Edits to a minibinder against an archaeal methylated-DNA--protein-cysteine methyltransferase

The target was methylated-DNA--protein-cysteine methyltransferase from Archaea, possibly a single domain of it.

Target sequence: MTKIKDELFKLLTKIPKGKVTTYKSLAEKLKTSPRAVGRMLNTNTKLVIIPCHRVINNNGLIGGYKNGAPKKKALLRKEGVIFDKHLVSKNCIYKFL

Starting binder sequence: SKEEEEFKEMAGDAFDEAFDEADAGNEEPGEMNPAVVKKAFKKAMRRLRKQAPGVSEARKKKVLRSIIRDAKRIQREMDNQ

Modelled complex:
Amino acid sequence: MTKIKDELFKLLTKIPKGKVTTYKSLAEKLKTSPRAVGRMLNTNTKLVIIPCHRVINNNGLIGGYKNGAPKKKALLRKEGVIFDKHLVSKNCIYKFL
Amino acid sequence: SKEEEEFKEMAGDAFDEAFDEADAGNEEPGEMNPAVVKKAFKKAMRRLRKQAPGVSEARKKKVLRSIIRDAKRIQREMDNQ
């Protein structure tokens, strides 16, 4: 049983619509690397409610998505995420305390 | 203008996808590493030449450089809280 993966998915459920977090923030919270976070997110095929699309890069770029950046961006906009030009607005960053 | 905003959106999407490709395999993804940025710029230009052949090379480069500058600023702000 992977405790860090369970903790990751619990953290993701705390992120409301209209907010995003970063691979870096999740990695810091979980005391692991951002690459490991990305790998764990890619392994989730069993729970549909995990909002993996709300995880972006620490530079405001939205990062990878199977169907491409336009579709990920559209989904985030539908949820209320604001883009300043093409980059996610800093005001939409969810910070774990 | 509408046309300018549409091109800026297209360029942003092209750069995001190019950056994701160029950043693949890095242990610290999402960092504005000079080597990754250089590779992403080249890939994004290739995409824009196909997607917007009527836009000048100079304008393509200007918009991509603006995106890179803004992403570097955001990274700095995120690192500083």
């Amino acid at each position: 049983m992977t405790k860090i993966k369970d903790e990751l998915f619990k953290l993701l459920t705390k992120i409301p619509k209209g907010k995003v977090t970063t691979y870096k923030s999740l990695a810091e919270k979980l005391k692991t690397s951002p690459r490991a976070v990305g790998r764990m997110l890619n392994t989730n095929t069993k729970l549909v409610i995990i909002p993996c699309h709300r995880v972006i890069n620490n530079n405001g770029l939205i990062g990878g998505y199977k169907n491409g950046a336009p579709k990920k961006k559209a989904l985030l906009r539908k949820e209320g995420v604001i883009f300043d030009k093409h980059l996610v607005s800093k005001n939409c960053i969810y910070k774990f305390l | 203008s509408k046309e300018e905003e549409e091109f800026k959106e297209m360029a942003g999407d092209a750069f995001d996808e190019a950056f994701d490709e160029a950043d693949a395999g890095n242990e610290e993804p999402g960092e504005m590493n000079p080597a990754v940025v250089k590779k992403a710029f080249k890939k994004a230009m290739r995409r824009l030449r196909k997607q917007a052949p009527g836009v000048s090379e100079a304008r393509k480069k200007k918009v991509l450089r603006s995106i890179i500058r803004d992403a570097k600023r955001i990274q700095r702000e995120m690192d500083n809280q």

All structures and binding effects described here were computed, and none is an experimental finding.

Candidate 1 carried D16N and V63E and won by a large margin over the starting design on predicted affinity. In the binder's first helix, N16 kept the aspartate's hydrogen bonds to the target backbone at I62 and G63 but no longer packed against L61 and I62. E63, in the third helix, made no lasting contact. Binder E31 gained bonds to target K24 and N58, while binder E17 and D20 lost theirs to target A69 and G64. A neutral amide may suit this stretch of backbone better than an acid, but neither edit was tested alone. Both were carried forward as the current lead.

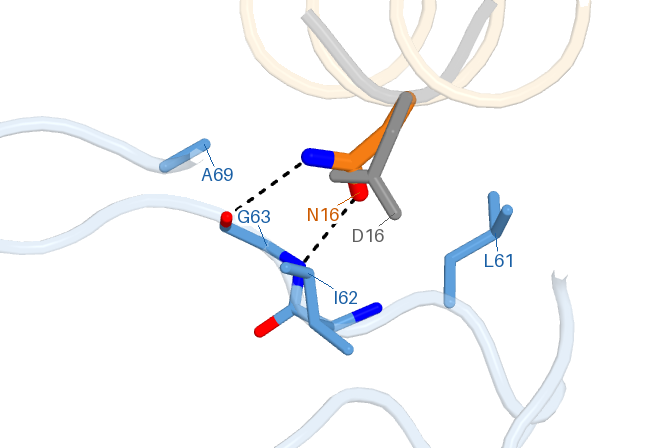
D16N near target L61, I62, G63 and A69, with the old side chain gray, the new one orange and target residues blue. Each close-up shows one of several predicted models, with close polar atoms joined by dashes; the description keeps to bonds found in a majority of the models.

In candidate 2, D13Y, F15L, D70R and A71S made predicted binding no different. Y13 traded a salt bridge with target K73 for packing against A69, P70, K73 and H86, while the smaller L15 lost hold of target L61. R70 paired with target D84 instead of K85, and S71 added a hydrogen bond to the target's N59 backbone. Gains and losses may have cancelled, and the lead was unchanged.

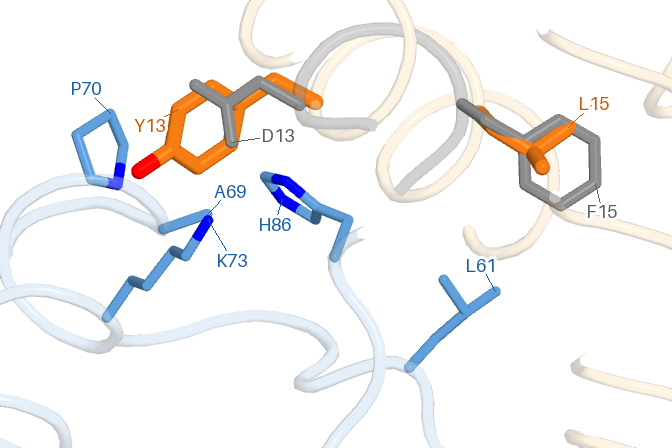
D13Y and F15L near target L61, A69, P70, K73 and H86.

With N16E and E17M, in candidate 3, the modelled association seemed to deteriorate. E16 kept the backbone hydrogen bonds and added packing on target L61 and I62, much like the original aspartate. M17 made no stable contact, and binder E31 lost its bond to target N58. Restoring an acid at position 16 may have been unfavorable, although the two edits were not separated. Neither was kept.

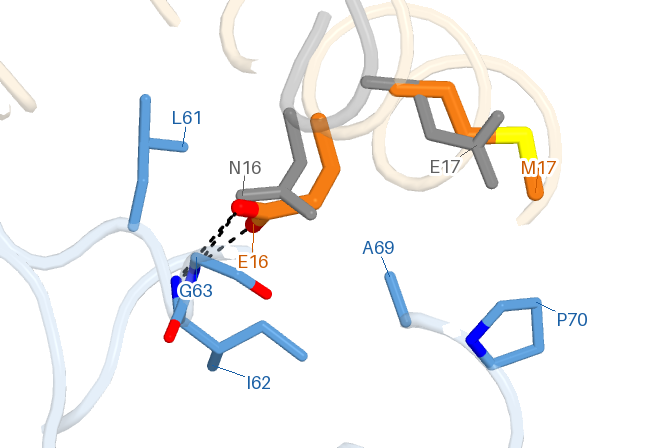
N16E and E17M near target L61, I62, G63, A69 and P70.

Against the current lead, candidate 4, the D70F variant, tied on predicted affinity. In the third helix, a salt bridge to target K85 gave way to ring packing on D84, K85 and L87. This surface apparently accepted either chemistry, and D70 stayed.

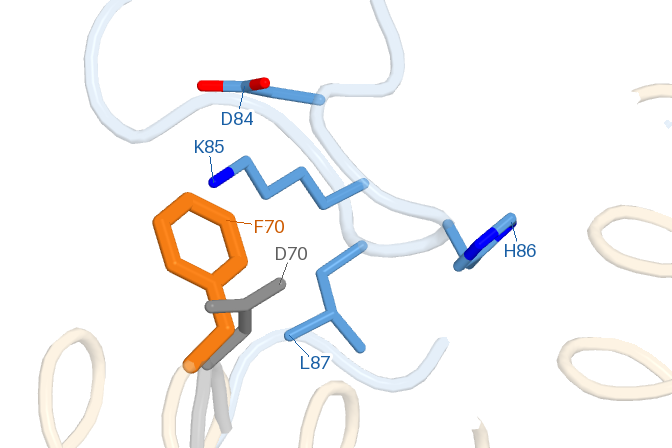
D70F near target D84, K85, H86 and L87.

In candidate 5, E28D left computed binding about the same and was not kept. This loop glutamate had only grazed target P34, so shortening it gave up little.

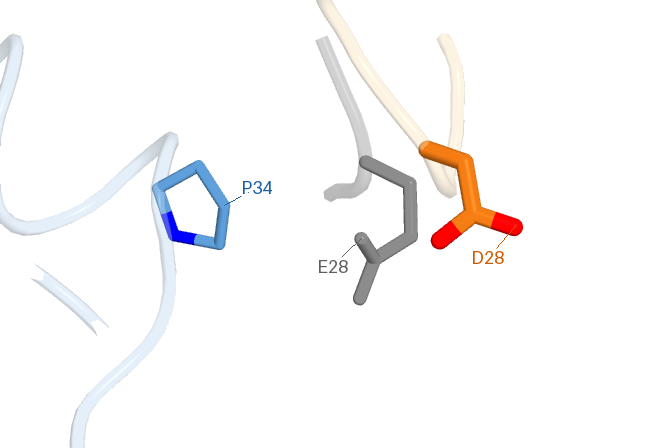
E28D near target P34.

With D13G, Q75E, E77H and D79H, in candidate 6, the modelled association seemed to hold. G13 lost the salt bridge to target K73, and H79 lost the bonds to target K24 and N58. E75 and H77 still lay against target N59 and K90, respectively. New contacts from binder N16 and S66 to target H86 and K85 may have compensated. The lead stood.

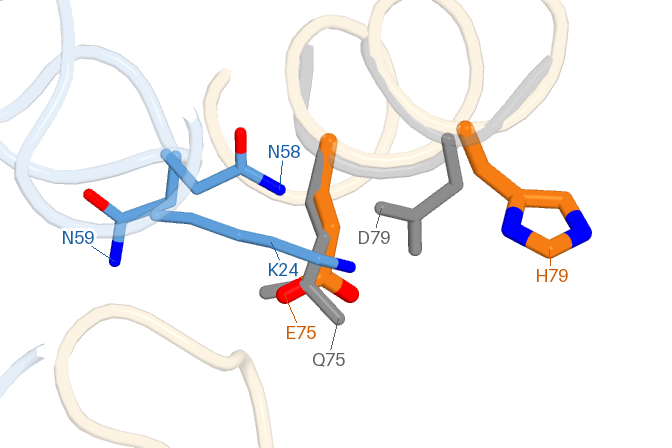
Q75E and D79H near target K24, N58 and N59.

Candidate 7, the E9D variant, tied with the current lead on predicted affinity and was set aside. The shorter acid in the first helix hardly reached target K73 and R77, suggesting that the glutamate's salt bridges to them contributed little.

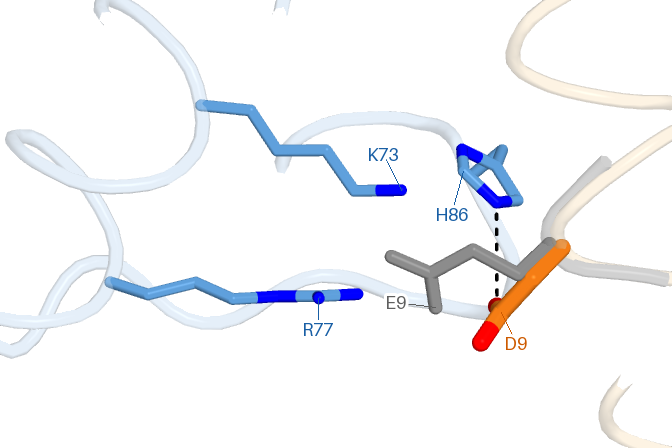
E9D near target K73, R77 and H86.

In candidate 8, E27D made no appreciable difference to predicted binding. The shortened loop residue lost its hydrogen bond to target S33 and most of its packing on R35. These contacts appeared dispensable in this lead, and E27 stayed.

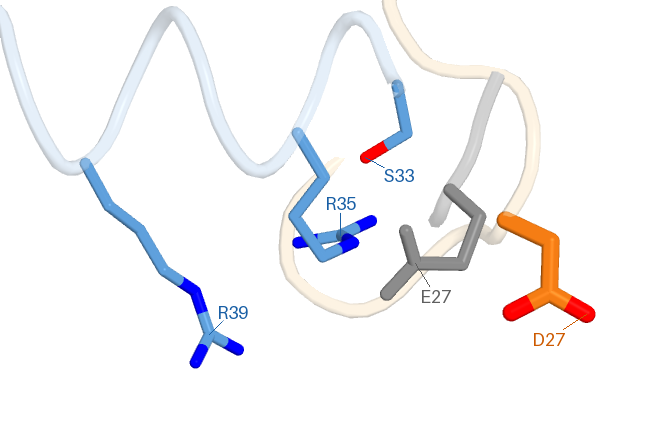
E27D near target S33, R35 and R39.

With D20E, E31V, R73Y and D79Q, in candidate 9, the modelled association seemed to weaken. E20 packed against target G63, but Y73 lost a salt bridge to target D84. V31 and Q79 each gave up bonds to target K24 and N58, although binder E28 and Q75 picked up those partners. Since losing D79 had been tolerated in candidate 6, removing both acids beside K24 may have mattered, but no edit was isolated. The set was dropped.

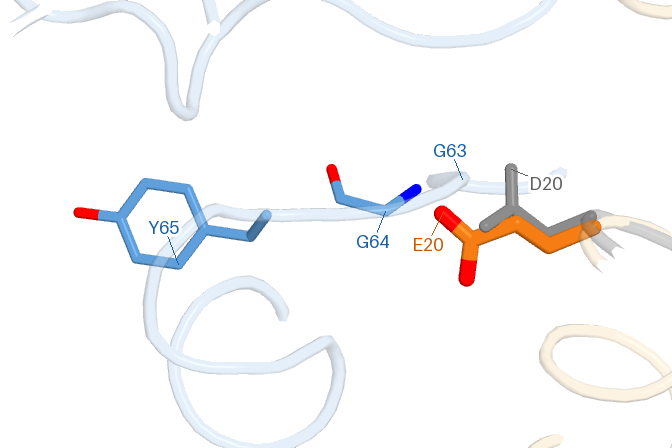
D20E near target G63, G64 and Y65.

Candidate 10, carrying E9W, D13Y, F15W and N26D, lost heavily to the current lead on predicted affinity. The old residues had bound target K73, R77, L61 and R35, but the variant could not be placed reliably, so its contacts were unknown. Three large rings may have crowded the first helix's binding face, although D13Y had been tolerated in candidate 2. None was kept.

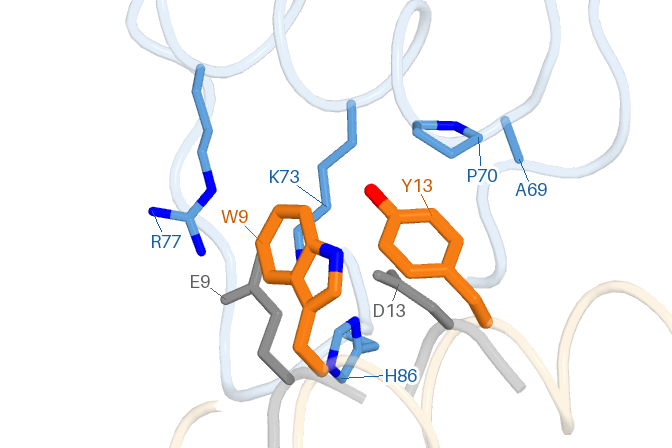
E9W and D13Y near target A69, P70, K73, R77 and H86.

In candidate 11, P29M made predicted binding stronger. Methionine kept this loop position's packing on target P34 and R35 and also reached Y23. Nearby, binder D23 and E27 formed salt bridges with target R35 and R39, respectively, while those to target K24 from binder E31 and to D84 from binder R73 lapsed. The longer nonpolar side chain probably covered the patch better, and removing proline may have let the loop adjust. This became the current lead.

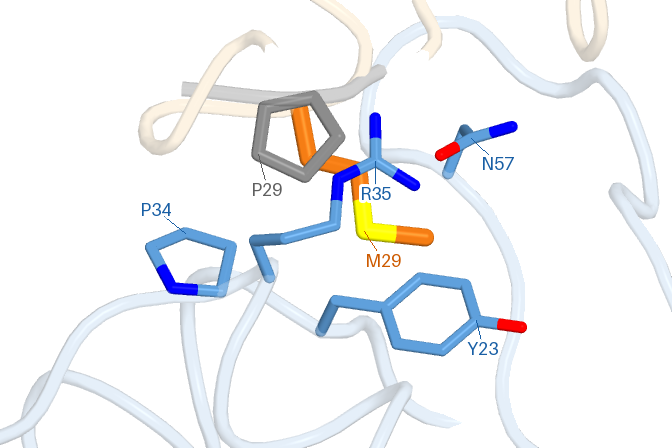
P29M near target Y23, P34, R35 and N57.

With E31Q and Q81H, in candidate 12, the modelled association seemed unchanged. E31 had only brushed target K24 and N58 in this lead, so its charge was probably doing little. The terminal H81 lost a hydrogen bond to target K95 without evident cost. Neither edit was adopted.

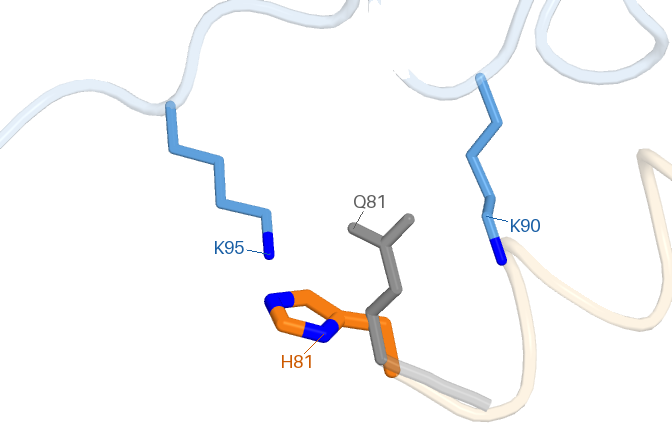
Q81H near target K90 and K95.

Against the current lead, candidate 13, the D20N variant, drew level on predicted affinity. The aspartate had just touched target G64, whereas the amide rested on G63. That small change was not carried forward.

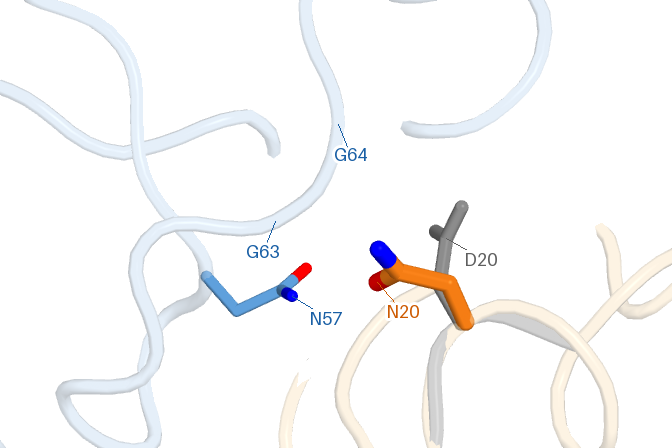
D20N near target N57, G63 and G64.

In candidate 14, N16D, D20N, E63Q and I74Y left predicted binding much as it was. In the third helix, I74 had packed on target N59, G60 and L87. Y74 also reached N58, V88 and K90 and hydrogen-bonded to the V88 backbone. N20 bonded to the target's G63 backbone, but D16 lost its backbone bonds and shifted toward target H86, which Q63 released. Reversing D16N and removing E63 may have offset a gain from tyrosine. The lead stood.

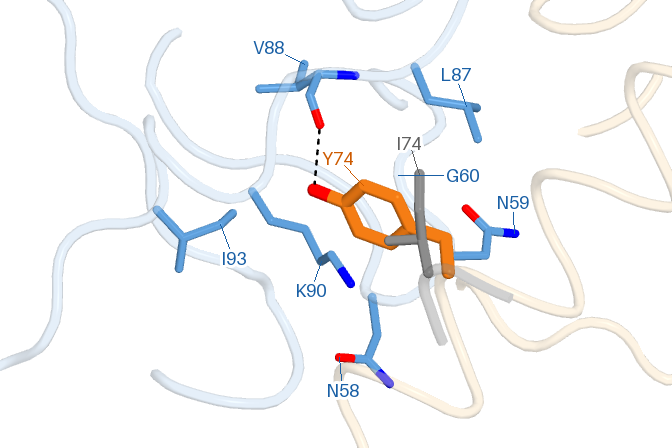
I74Y near target N58, N59, G60, L87, V88 and K90.

With F15Y, in candidate 15, the modelled association seemed to hold. Tyrosine packed on target L61 as phenylalanine had, and its hydroxyl brought no evident benefit, so F15 stayed.

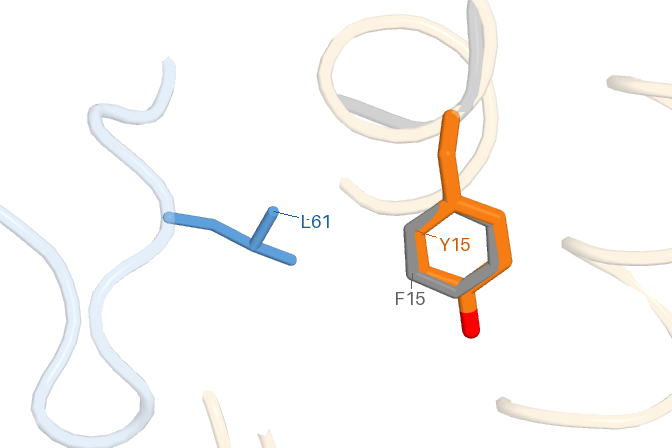
F15Y near target L61.

Candidate 16, the F15E variant, lost badly to the current lead on predicted affinity and was discarded. Contact with target L61 vanished and the binder docked differently. Leucine had also lost that contact in candidate 2 without an overall penalty, so the likelier cause was placing a charge at a nonpolar position.

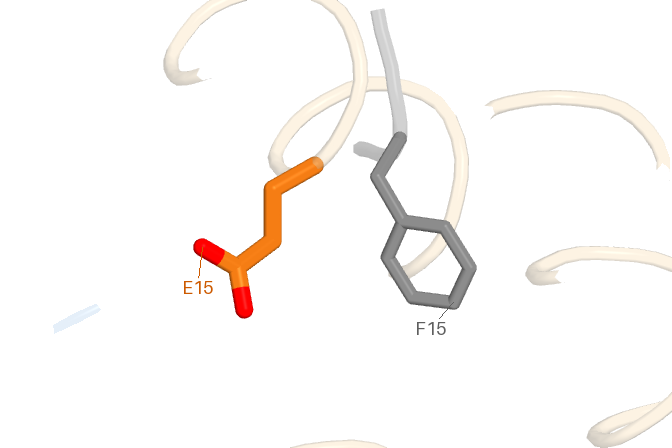
F15E with the old binder laid onto the new pose, and no target residue near enough to be drawn.

In candidate 17, E6A, D20N, I74Y and M78I made predicted binding stronger. N20 and Y74 repeated their contacts from candidate 14, this time with N16 and E63 in place. I78 packed on target K90 instead of N58 and I93, and position 6 made no lasting contact before or after. Tyrosine's broad packing and backbone bond were a plausible source of the gain, since D20N alone had tied, but I74Y was never isolated. All four edits were kept.

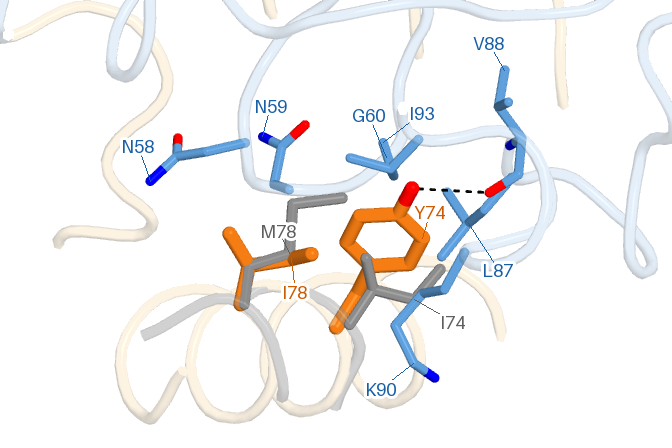
I74Y and M78I near target N58, N59, G60, L87, V88, K90 and I93.

Candidate 17 was the best design overall, with a confidently modelled interface and far stronger predicted binding than the start. It combined E6A, D16N, D20N, P29M, V63E, I74Y and M78I.

Final binder sequence: SKEEEAFKEMAGDAFNEAFNEADAGNEEMGEMNPAVVKKAFKKAMRRLRKQAPGVSEARKKKELRSIIRDAKRYQREIDNQ

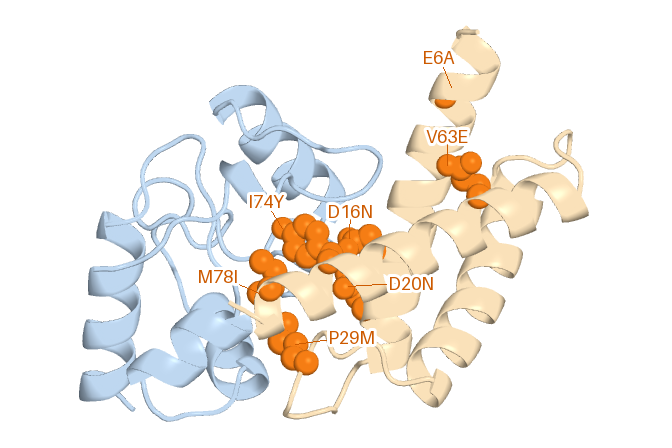
The final complex, with the target pale blue, the binder pale orange and side chains that differ from the start as orange spheres.

The predictions favored an uncharged ring, phenylalanine or tyrosine, at binder position 15, which with F19 covered target L61, and methionine at 29 against target Y23, P34 and R35. On the evidence of combined edits, they also favored amides at 16 and 20 along the target backbone at G63, glutamate at 63 beside target H86, and tyrosine at 74 between the target's N58–G60 and L87–K90 segments. Binder positions 9, 13, 27, 28 and 70 tolerated changes to their contacts. The predictions argued against an acid at 15 and, less firmly, against an acid at 16, removing both E31 and D79 beside target K24, or adding several bulky rings to the first helix at once.